# A nanobody against a phytoplasma DUF2963 protein

A tryptophan, with its broad indole ring, sits among the aromatic and aliphatic side chains of a row of β-strands. This is our site, on a DUF2963 domain-containing protein from Strawberry lethal yellows phytoplasma, and our binder is a nanobody.

Target sequence: MNYQKTFYYLDGKTKRFVVEYYPDGKLNKATWFHKDGKTINCIIEYNPKTGKKTKYTKYNPDGTVFNEIYYNPNGSIKTTKKILIIHKKTYPK

Starting nanobody: EVQLVESGGGLVQAGESLRLSCAASGSAFSFQAVGWYRQPPGKQREGVAAISMFGDPIYAESVKGRFAISKANAKNTVYLQMNSLRPEDTAVYYCKVVYRYKDYWGQGTQVTVSS

Backbone model:
Amino acid sequence: MNYQKTFYYLDGKTKRFVVEYYPDGKLNKATWFHKDGKTINCIIEYNPKTGKKTKYTKYNPDGTVFNEIYYNPNGSIKTTKKILIIHKKTYPK
Amino acid sequence: EVQLVESGGGLVQAGESLRLSCAASGSAFSFQAVGWYRQPPGKQREGVAAISMFGDPIYAESVKGRFAISKANAKNTVYLQMNSLRPEDTAVYYCKVVYRYKDYWGQGTQVTVSS
Repeated sequence: MNYQKTFYYLDGKTKRFVVEYYPDGKLNKATWFHKDGKTINCIIEYNPKTGKKTKYTKYNPDGTVFNEIYYNPNGSIKTTKKILIIHKKTYPK
Repeated sequence: EVQLVESGGGLVQAGESLRLSCAASGSAFSFQAVGWYRQPPGKQREGVAAISMFGDPIYAESVKGRFAISKANAKNTVYLQMNSLRPEDTAVYYCKVVYRYKDYWGQGTQVTVSS
């Protein structure tokens, strides 16, 4: 049973990011949108005990994963997985 | 529970600078987002600047390059440095804090810029 809060650009209308919290108010994840306020740009996941990032997922405009970054407990980058060759599951002709 | 007190407003001449402060009382100031908003005379409240733990600061176009938002978490304080002030910057300035998915607003501080 998690809580969500939407953060907007200063126009108060265009969605910028949405944060999901655990019931105790600790961070679960943040979903960032492109400037259209609709298309997911990236998702950042957090360790609720430390508040530090655990994973960053960047998306292409078509919704496929562009790359992933995994973090060590101290906040330094552990691994980067670049998924440049992921094609859409179907391509006509 | 978070209560916010703005300070640093006043009457200044165009071209001068002011630094607004927003001090939080109560709980430690470990925030998801903080921002400054203003209400010009006879107008609706508008966003001025915001900073979050998740990204770089953002600014309204009318203040970009003149205003700078910052925070000192150890002091539970948010700042707005306002340089090159113009008469159109005249407004009541409010700080807003998002803590544990809730919004908290200050009572406002008046900034008046004379020509």

Nothing here is measured: structures and binding effects alike are computed predictions. Numbering runs sequentially along each chain, without an antibody scheme.

In the starting model, binder Phe54 in CDR2 lies against that tryptophan, target Trp32, and against target Phe17, Val19, Leu27 and Tyr46. Binder Ile58 meets target Tyr9, Leu10 and Arg16. In CDR3, binder Tyr101 rests on target Tyr3, Tyr21 and Gly25, while binder Asp103 pairs with target Lys5. Every edit is to the nanobody, and each variant is built on and compared with the current lead, the best design so far.

## 1. p.Ala50Asn + p.Gly55Ile

The predicted effect of p.Ala50Asn + p.Gly55Ile on binding is unfavorable. These small CDR2 residues only graze the target, Ala50 at Leu10 and Gly55 at Trp32. With both enlarged, the model finds no reliable pose. Crowding is plausible, but we cannot tell which edit matters, and we keep the starting design.

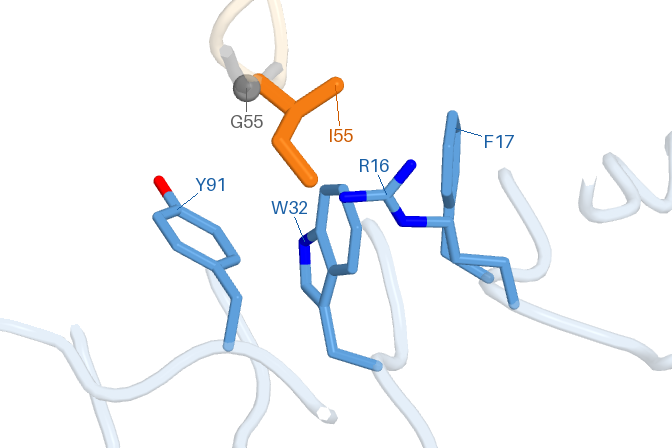
Binder p.Gly55Ile near target Arg16, Phe17 and Trp32, with the old side chain gray, the new one orange and target residues blue. The close-ups each come from a single predicted structure, whose polar contacts are dashed; the text goes by what most predictions agree on, which may be fewer bonds.

## 2. p.Ala33Pro + p.Tyr101Asp

The outcome of p.Ala33Pro + p.Tyr101Asp for engagement of the target is a predicted loss. In the current lead, CDR1 Ala33 touches target Phe7, and binder Tyr101 lies on target Tyr3, Tyr21 and Gly25. Proline restricts the backbone, and aspartate swaps a ring for a short, charged group. Either might explain why the variant has no dependable placement.

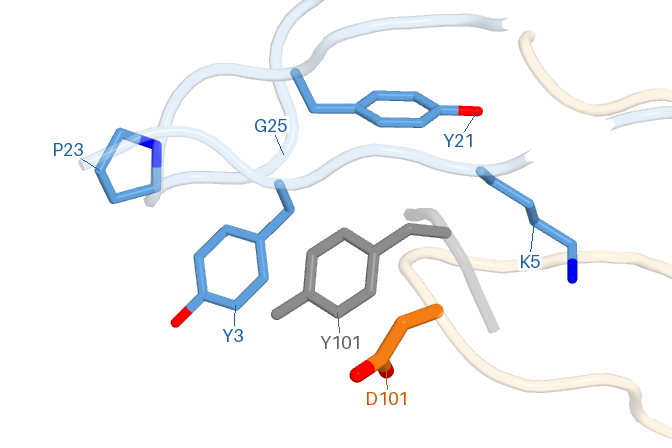
Binder p.Tyr101Asp, laid onto the earlier pose, with target Tyr3, Tyr21 and Gly25.

## 3. p.Phe54Leu + p.Asp56Asn

We can annotate p.Phe54Leu + p.Asp56Asn as strongly affinity-reducing in the prediction. The pair shrinks binder Phe54, in the hydrophobic patch around target Trp32, and neutralizes binder Asp56, which has a backbone hydrogen bond with target Arg16. No trustworthy pose emerges, so we have no new contacts to explain the drop.

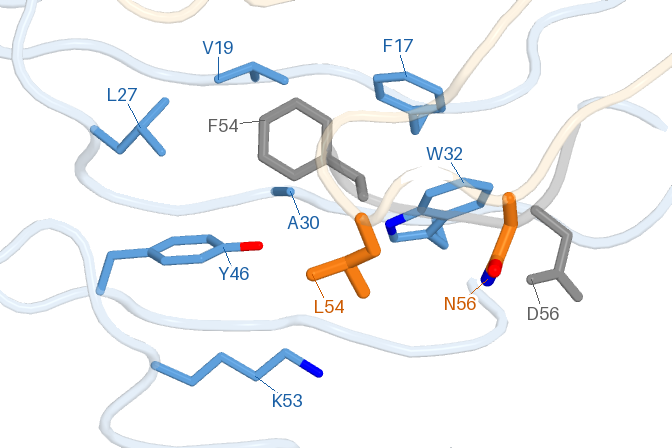
Binder p.Phe54Leu + p.Asp56Asn, laid onto the earlier pose, with target Phe17, Val19, Leu27, Trp32 and Tyr46.

## 4. p.Ala28Val + p.Ile58Glu

For p.Ala28Val + p.Ile58Glu, the computed effect on binding is favorable. Binder Glu58 keeps isoleucine's packing on target Tyr9 and Leu10, adds a hydrogen bond to the Leu10 backbone, and forms a salt bridge with target Arg16. Glutamate seems to suit a loop offering both greasy and polar partners. Binder Met53 also gains target Phe7, and binder Tyr101 gains target Lys5 and Val19.

Position 28 in CDR1 makes no lasting contact either way, though we cannot exclude an indirect role. Both edits enter the current lead.

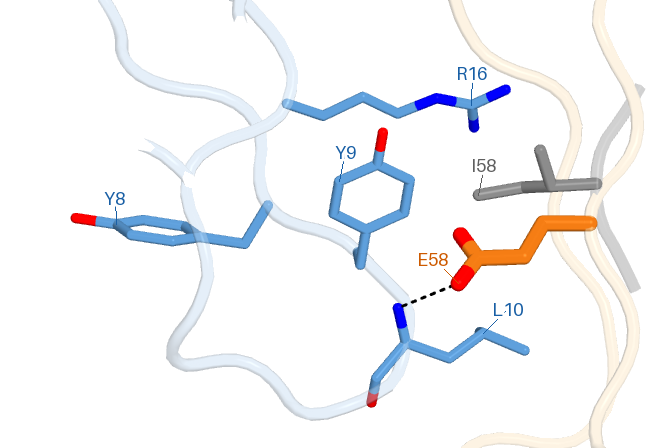
Binder p.Ile58Glu with target Tyr9, Leu10 and Arg16.

## 5. p.Glu58Asp + p.Asp103Glu

With p.Glu58Asp + p.Asp103Glu, predicted engagement is essentially unchanged. The shorter binder Asp58 keeps the packing and backbone hydrogen bond but loses the bridge to target Arg16. Binder Glu103 still pairs with target Lys5. The pose shifts, and binder Gln32 gains contacts, including a hydrogen bond to target Tyr21, which may compensate. We carry neither edit forward.

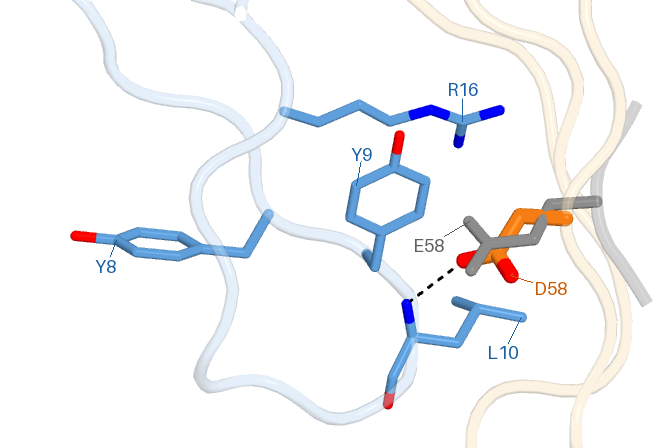
Binder p.Glu58Asp with target Tyr9, Leu10 and Arg16.

## 6. p.Ser52Thr + p.Tyr101Arg

The model marks p.Ser52Thr + p.Tyr101Arg as affinity-reducing. Binder Thr52 touches target Phe17, as serine does. Binder Arg101 meets target Tyr3 and Tyr21 but gives up tyrosine's contacts with Lys5, Val19 and Gly25, including a backbone hydrogen bond. Binder Met53 also leaves target Phe7 and Phe17. A flexible cation may cover this surface less well than a ring, though the edits are not separated.

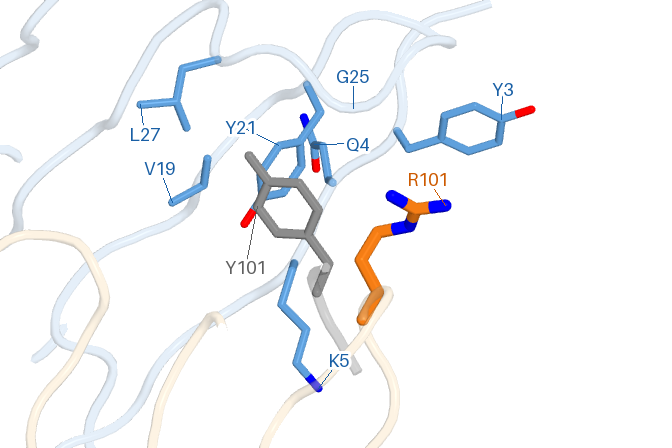
Binder p.Tyr101Arg with target Tyr3, Lys5, Val19, Tyr21 and Gly25.

## 7. p.Tyr101Trp + p.Asp103Gly

The predicted effect of p.Tyr101Trp + p.Asp103Gly on binding is about nil. Binder Trp101 preserves the packing on target Lys5, Val19 and Tyr21, without the hydrogen bond to Gly25. Binder Gly103 loses the salt bridge to target Lys5. I infer that another aromatic can serve at 101 and that this bridge is dispensable here. The current lead stays.

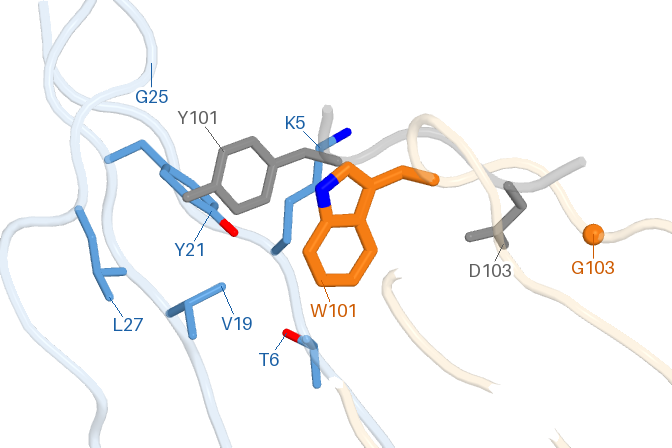
Binder p.Tyr101Trp + p.Asp103Gly with target Lys5, Val19, Tyr21 and Gly25.

## 8. p.Tyr59His + p.Tyr101Pro

For p.Tyr59His + p.Tyr101Pro, the computed outcome is a loss of engagement. Binder position 59 only brushes target Leu10 with either ring. Binder Pro101 touches target Tyr3, Lys5 and Tyr21 but loses Val19 and the hydrogen bond to Gly25. Binder Arg100 also comes close to target Lys26, a like charge. Lost packing and repulsion could both contribute.

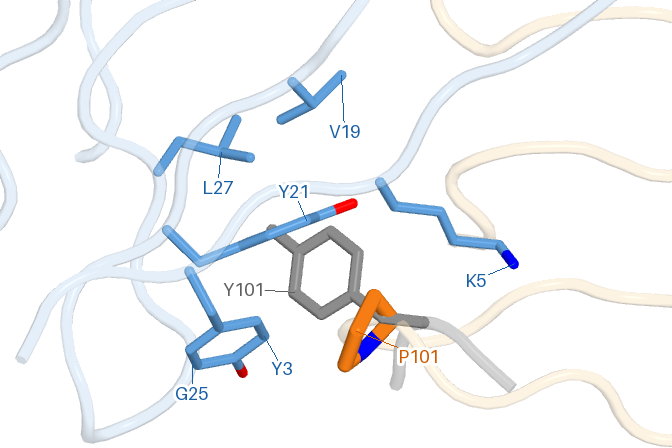
Binder p.Tyr101Pro with target Tyr3, Lys5, Val19, Tyr21 and Gly25.

## 9. p.Ser52Phe

The single edit p.Ser52Phe is predicted to be affinity-neutral. The new ring keeps target Phe17 and adds Arg16, and binder Gln32 gains contacts. However, binder Phe54 loses target Phe17 and Ala30, and binder Met53 loses target Phe7. Extra bulk seems merely to redistribute the packing, and we leave it out.

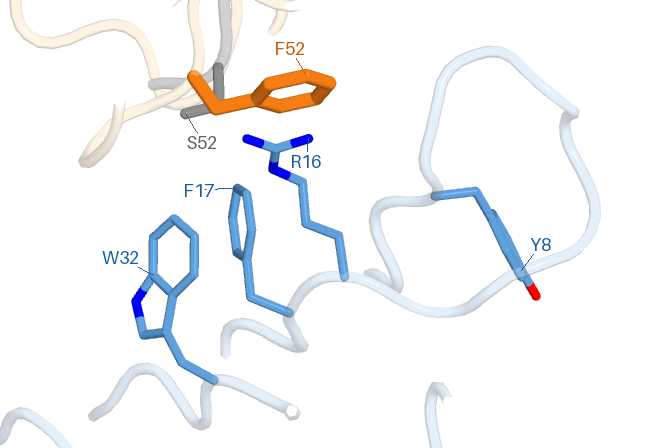
Binder p.Ser52Phe with target Arg16, Phe17 and Trp32.

## 10. p.Phe54Leu

On its own, p.Phe54Leu has no appreciable effect on computed binding. Leucine holds target Trp32 and picks up Ile44, while releasing Phe17, Val19 and Ala30. Binder Gln32 gains contacts as Met53 and Tyr101 lose some. So this lead tolerates an aliphatic residue at 54, and leucine is not sufficient in every setting to cause the drop of variant 3. We retain phenylalanine.

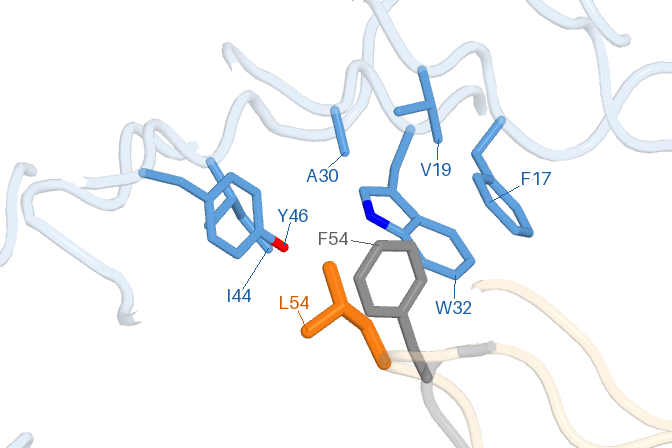
Binder p.Phe54Leu with target Phe17, Val19, Ala30, Trp32 and Ile44.

## 11. p.Asp56Glu + p.Tyr101Trp

The outcome of p.Asp56Glu + p.Tyr101Trp is no real change in modelled engagement. Binder Glu56 makes a backbone hydrogen bond with target Arg16, which aspartate only skims in this lead. Binder Trp101 stays on target Tyr21 and Gly25, trading Lys5 and Val19 for Tyr3. Again tryptophan appears acceptable, and the current lead stands.

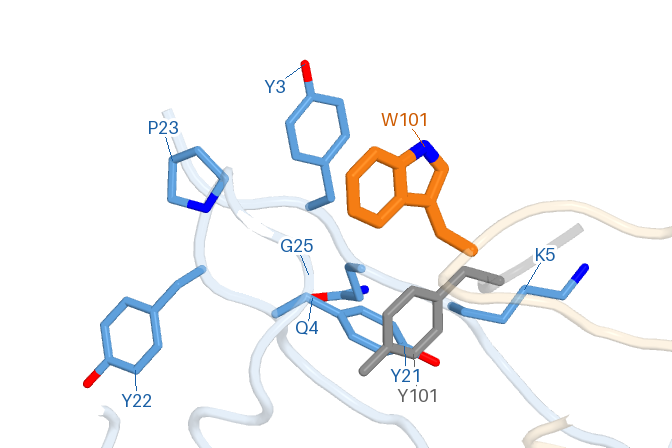
Binder p.Tyr101Trp with target Tyr3, Lys5, Tyr21 and Gly25.

## 12. p.Phe54Ile + p.Tyr59Trp

We can label p.Phe54Ile + p.Tyr59Trp affinity-neutral in the prediction. Of phenylalanine's partners, binder Ile54 keeps only target Trp32, which binder Ser52 now touches too. Binder Trp59, despite its size, hardly reaches target Leu10. Hydrophobic contact with the target's indole may be most of what 54 needs to supply. Neither edit is kept.

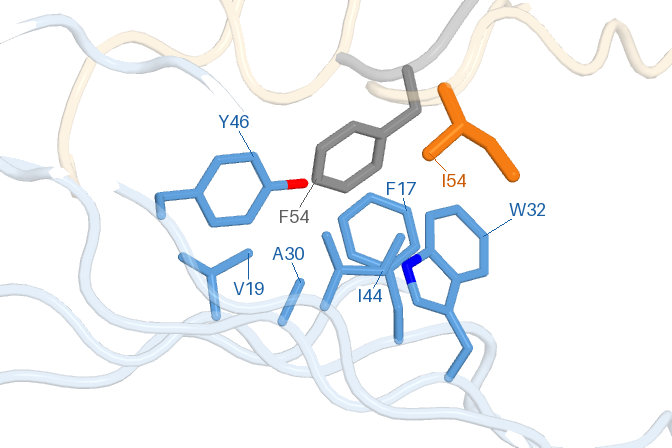
Binder p.Phe54Ile with target Phe17, Val19, Ala30 and Trp32.

## 13. p.Phe54Ser + p.Glu58Ile

The predicted effect of p.Phe54Ser + p.Glu58Ile on binding is strongly unfavorable. Serine removes the hydrophobic bulk facing target Trp32, and isoleucine cannot make glutamate's polar bonds to target Leu10 and Arg16. The model cannot place this variant with confidence. The starting design docks with Ile58, so I suspect the serine or the combination.

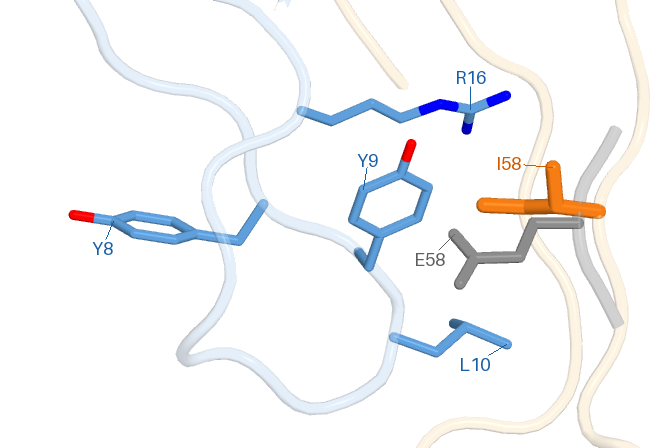
Binder p.Glu58Ile, laid onto the earlier pose, with target Tyr9, Leu10 and Arg16.

## 14. p.Met53Val + p.Glu58Trp

With p.Met53Val + p.Glu58Trp, the outcome is a large loss of predicted engagement. In the current lead, binder Met53 reaches target Phe7 and Phe17, and binder Glu58 bonds to the target loop and Arg16. Valine is shorter, and tryptophan is bulky and uncharged. Both could disrupt CDR2's fit, but without a convincing pose this remains a guess.

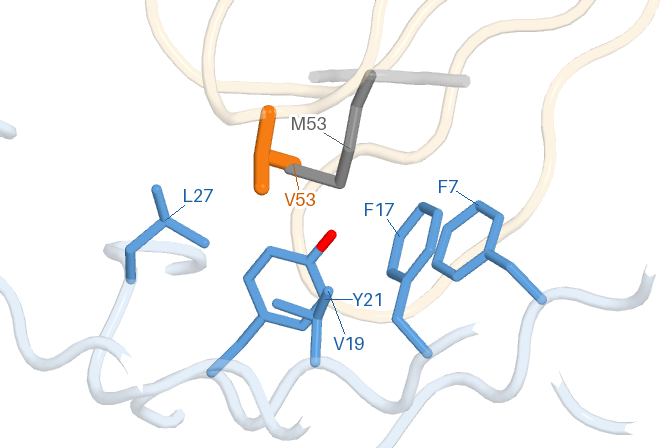
Binder p.Met53Val with target Phe7, Phe17 and Val19.

## 15. p.Ala33Leu

The model marks p.Ala33Leu as affinity-enhancing. Where alanine touches only target Phe7, leucine reaches Phe17 too, apparently filling space beside the rings. The pose shifts: binder Phe54 gains target Cys42, and binder Asp56 forms a salt bridge with target Arg16. Binder Met53 loses target Phe7, and binder Tyr101 its hydrogen bond to target Gly25. This edit stands alone, so it earns the credit and joins the current lead.

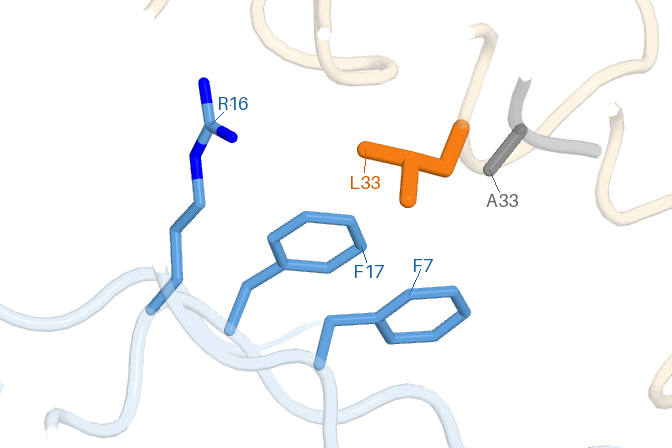
Binder p.Ala33Leu with target Phe7, Arg16 and Phe17.

## 16. p.Tyr59Leu

For p.Tyr59Leu, the computed effect on binding is negligible. Leucine, like tyrosine, only skims target Leu10, although binder Gln32 gains target Val19. Position 59 seems peripheral, and we keep the tyrosine.

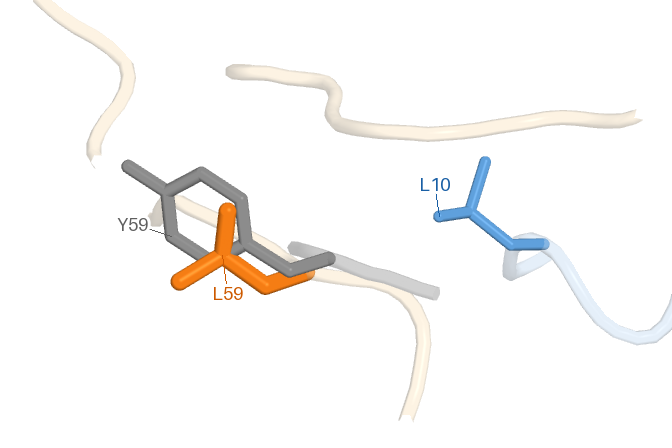
Binder p.Tyr59Leu with target Leu10.

## 17. p.Ser52Val + p.Asp56Asn

The outcome of p.Ser52Val + p.Asp56Asn for predicted engagement is little change. Binder Val52 adds target Arg16 and Trp32 to its contact with Phe17. Binder Asn56 keeps the backbone hydrogen bond with target Arg16 but loses the salt bridge and its contact with Trp32. Binder Leu33 and Phe54 also shed packing. Gains may offset losses, and the current lead is unchanged.

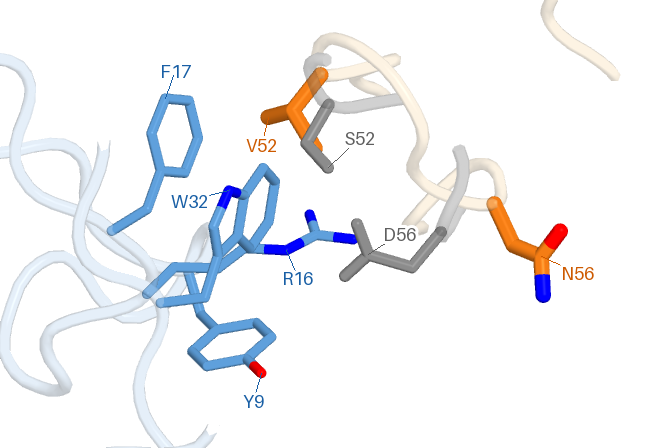
Binder p.Ser52Val + p.Asp56Asn with target Arg16, Phe17 and Trp32.

## 18. p.Arg100Lys + p.Tyr101Ser

The prediction for p.Arg100Lys + p.Tyr101Ser is a sharp reduction in affinity. Binder Arg100 hydrogen-bonds to the backbone of target Asp24 and rests on Gly25; lysine keeps the charge but neither contact. Binder Ser101 touches target Lys5, whereas tyrosine in this lead only grazes Lys5 and Tyr21. Losing arginine's hold may matter, although another non-aromatic residue at 101 is also suspect.

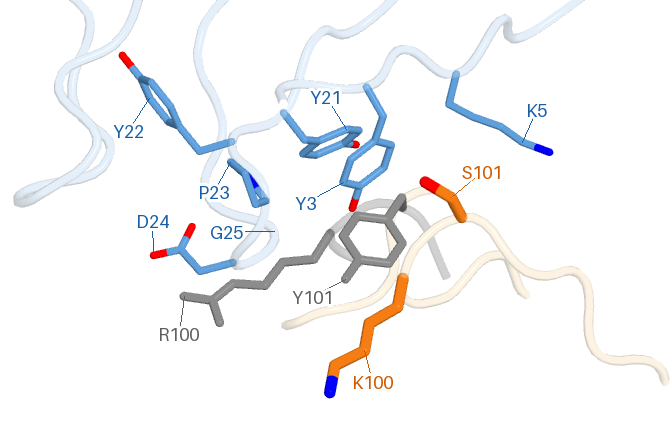
Binder p.Arg100Lys + p.Tyr101Ser with target Lys5, Tyr21, Asp24 and Gly25.

## 19. p.Gly55Asn + p.Lys102Arg

The predicted effect of p.Gly55Asn + p.Lys102Arg on binding is favorable. Neither binder position, 55 in CDR2 or 102 in CDR3, holds a steady target contact before or after, so their contacts do not explain the gain. An influence on loop shape is possible. Both edits are carried forward.

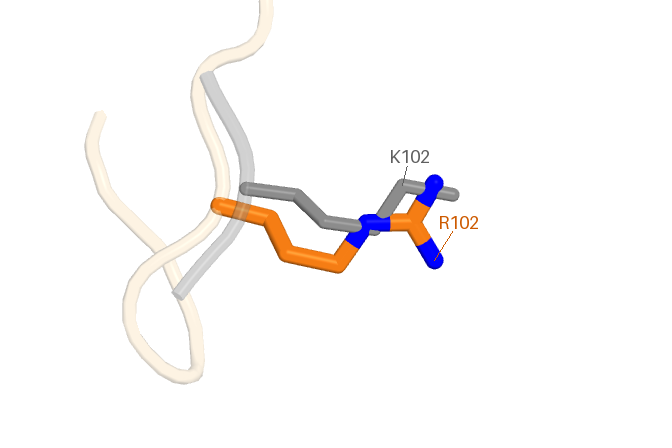
Binder p.Lys102Arg, with the old binder laid onto the new pose and no target residue close enough to draw.

## What this target wants

Variant 19 is our best design, carrying p.Ala28Val + p.Ala33Leu + p.Gly55Asn + p.Ile58Glu + p.Lys102Arg.

Final nanobody: EVQLVESGGGLVQAGESLRLSCAASGSVFSFQLVGWYRQPPGKQREGVAAISMFNDPEYAESVKGRFAISKANAKNTVYLQMNSLRPEDTAVYYCKVVYRYRDYWGQGTQVTVSS

It is predicted to bind far better than the start, with moderate confidence in the interface. Binder Tyr101 now occupies much of the patch that Phe54 covers in the starting model. It packs against target Phe17, Val19, Leu27, Ala30, Trp32 and Tyr46, and hydrogen-bonds with Tyr21, Trp32 and Tyr46.

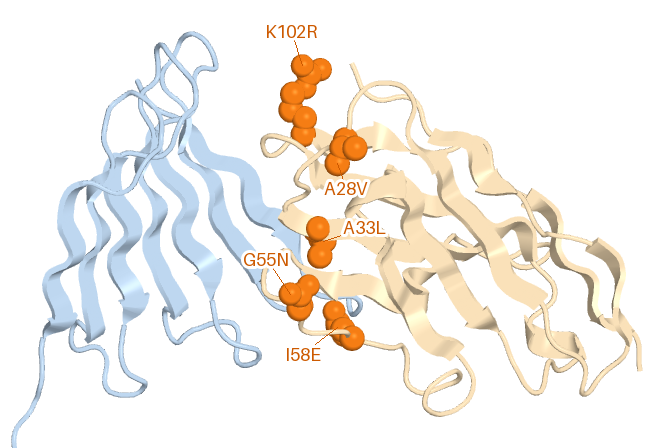
The final complex, target pale blue and binder pale orange, with side chains that differ from the start as orange spheres.

The predictions favor hydrophobic cover for the target's strands. That means leucine at binder 33, against target Phe17, and an aromatic at binder 101. At binder 54, phenylalanine, leucine or isoleucine can meet target Trp32, with binder Met53 alongside. Binder Val98 covers target Phe7 and Phe17.

At the edge, they favor an acid at binder 58, with glutamate reaching both the target's Leu10 backbone and Arg16. The salt bridges from binder Asp56 to target Arg16 and from binder Asp103 to target Lys5 appear expendable in some settings, and binder 52 and 59 allow latitude.

They disfavor charged or small residues at binder 101, serine at 54, and uncharged bulk at 58. Those warnings all come from paired edits, so treat them as inferences to test one position at a time.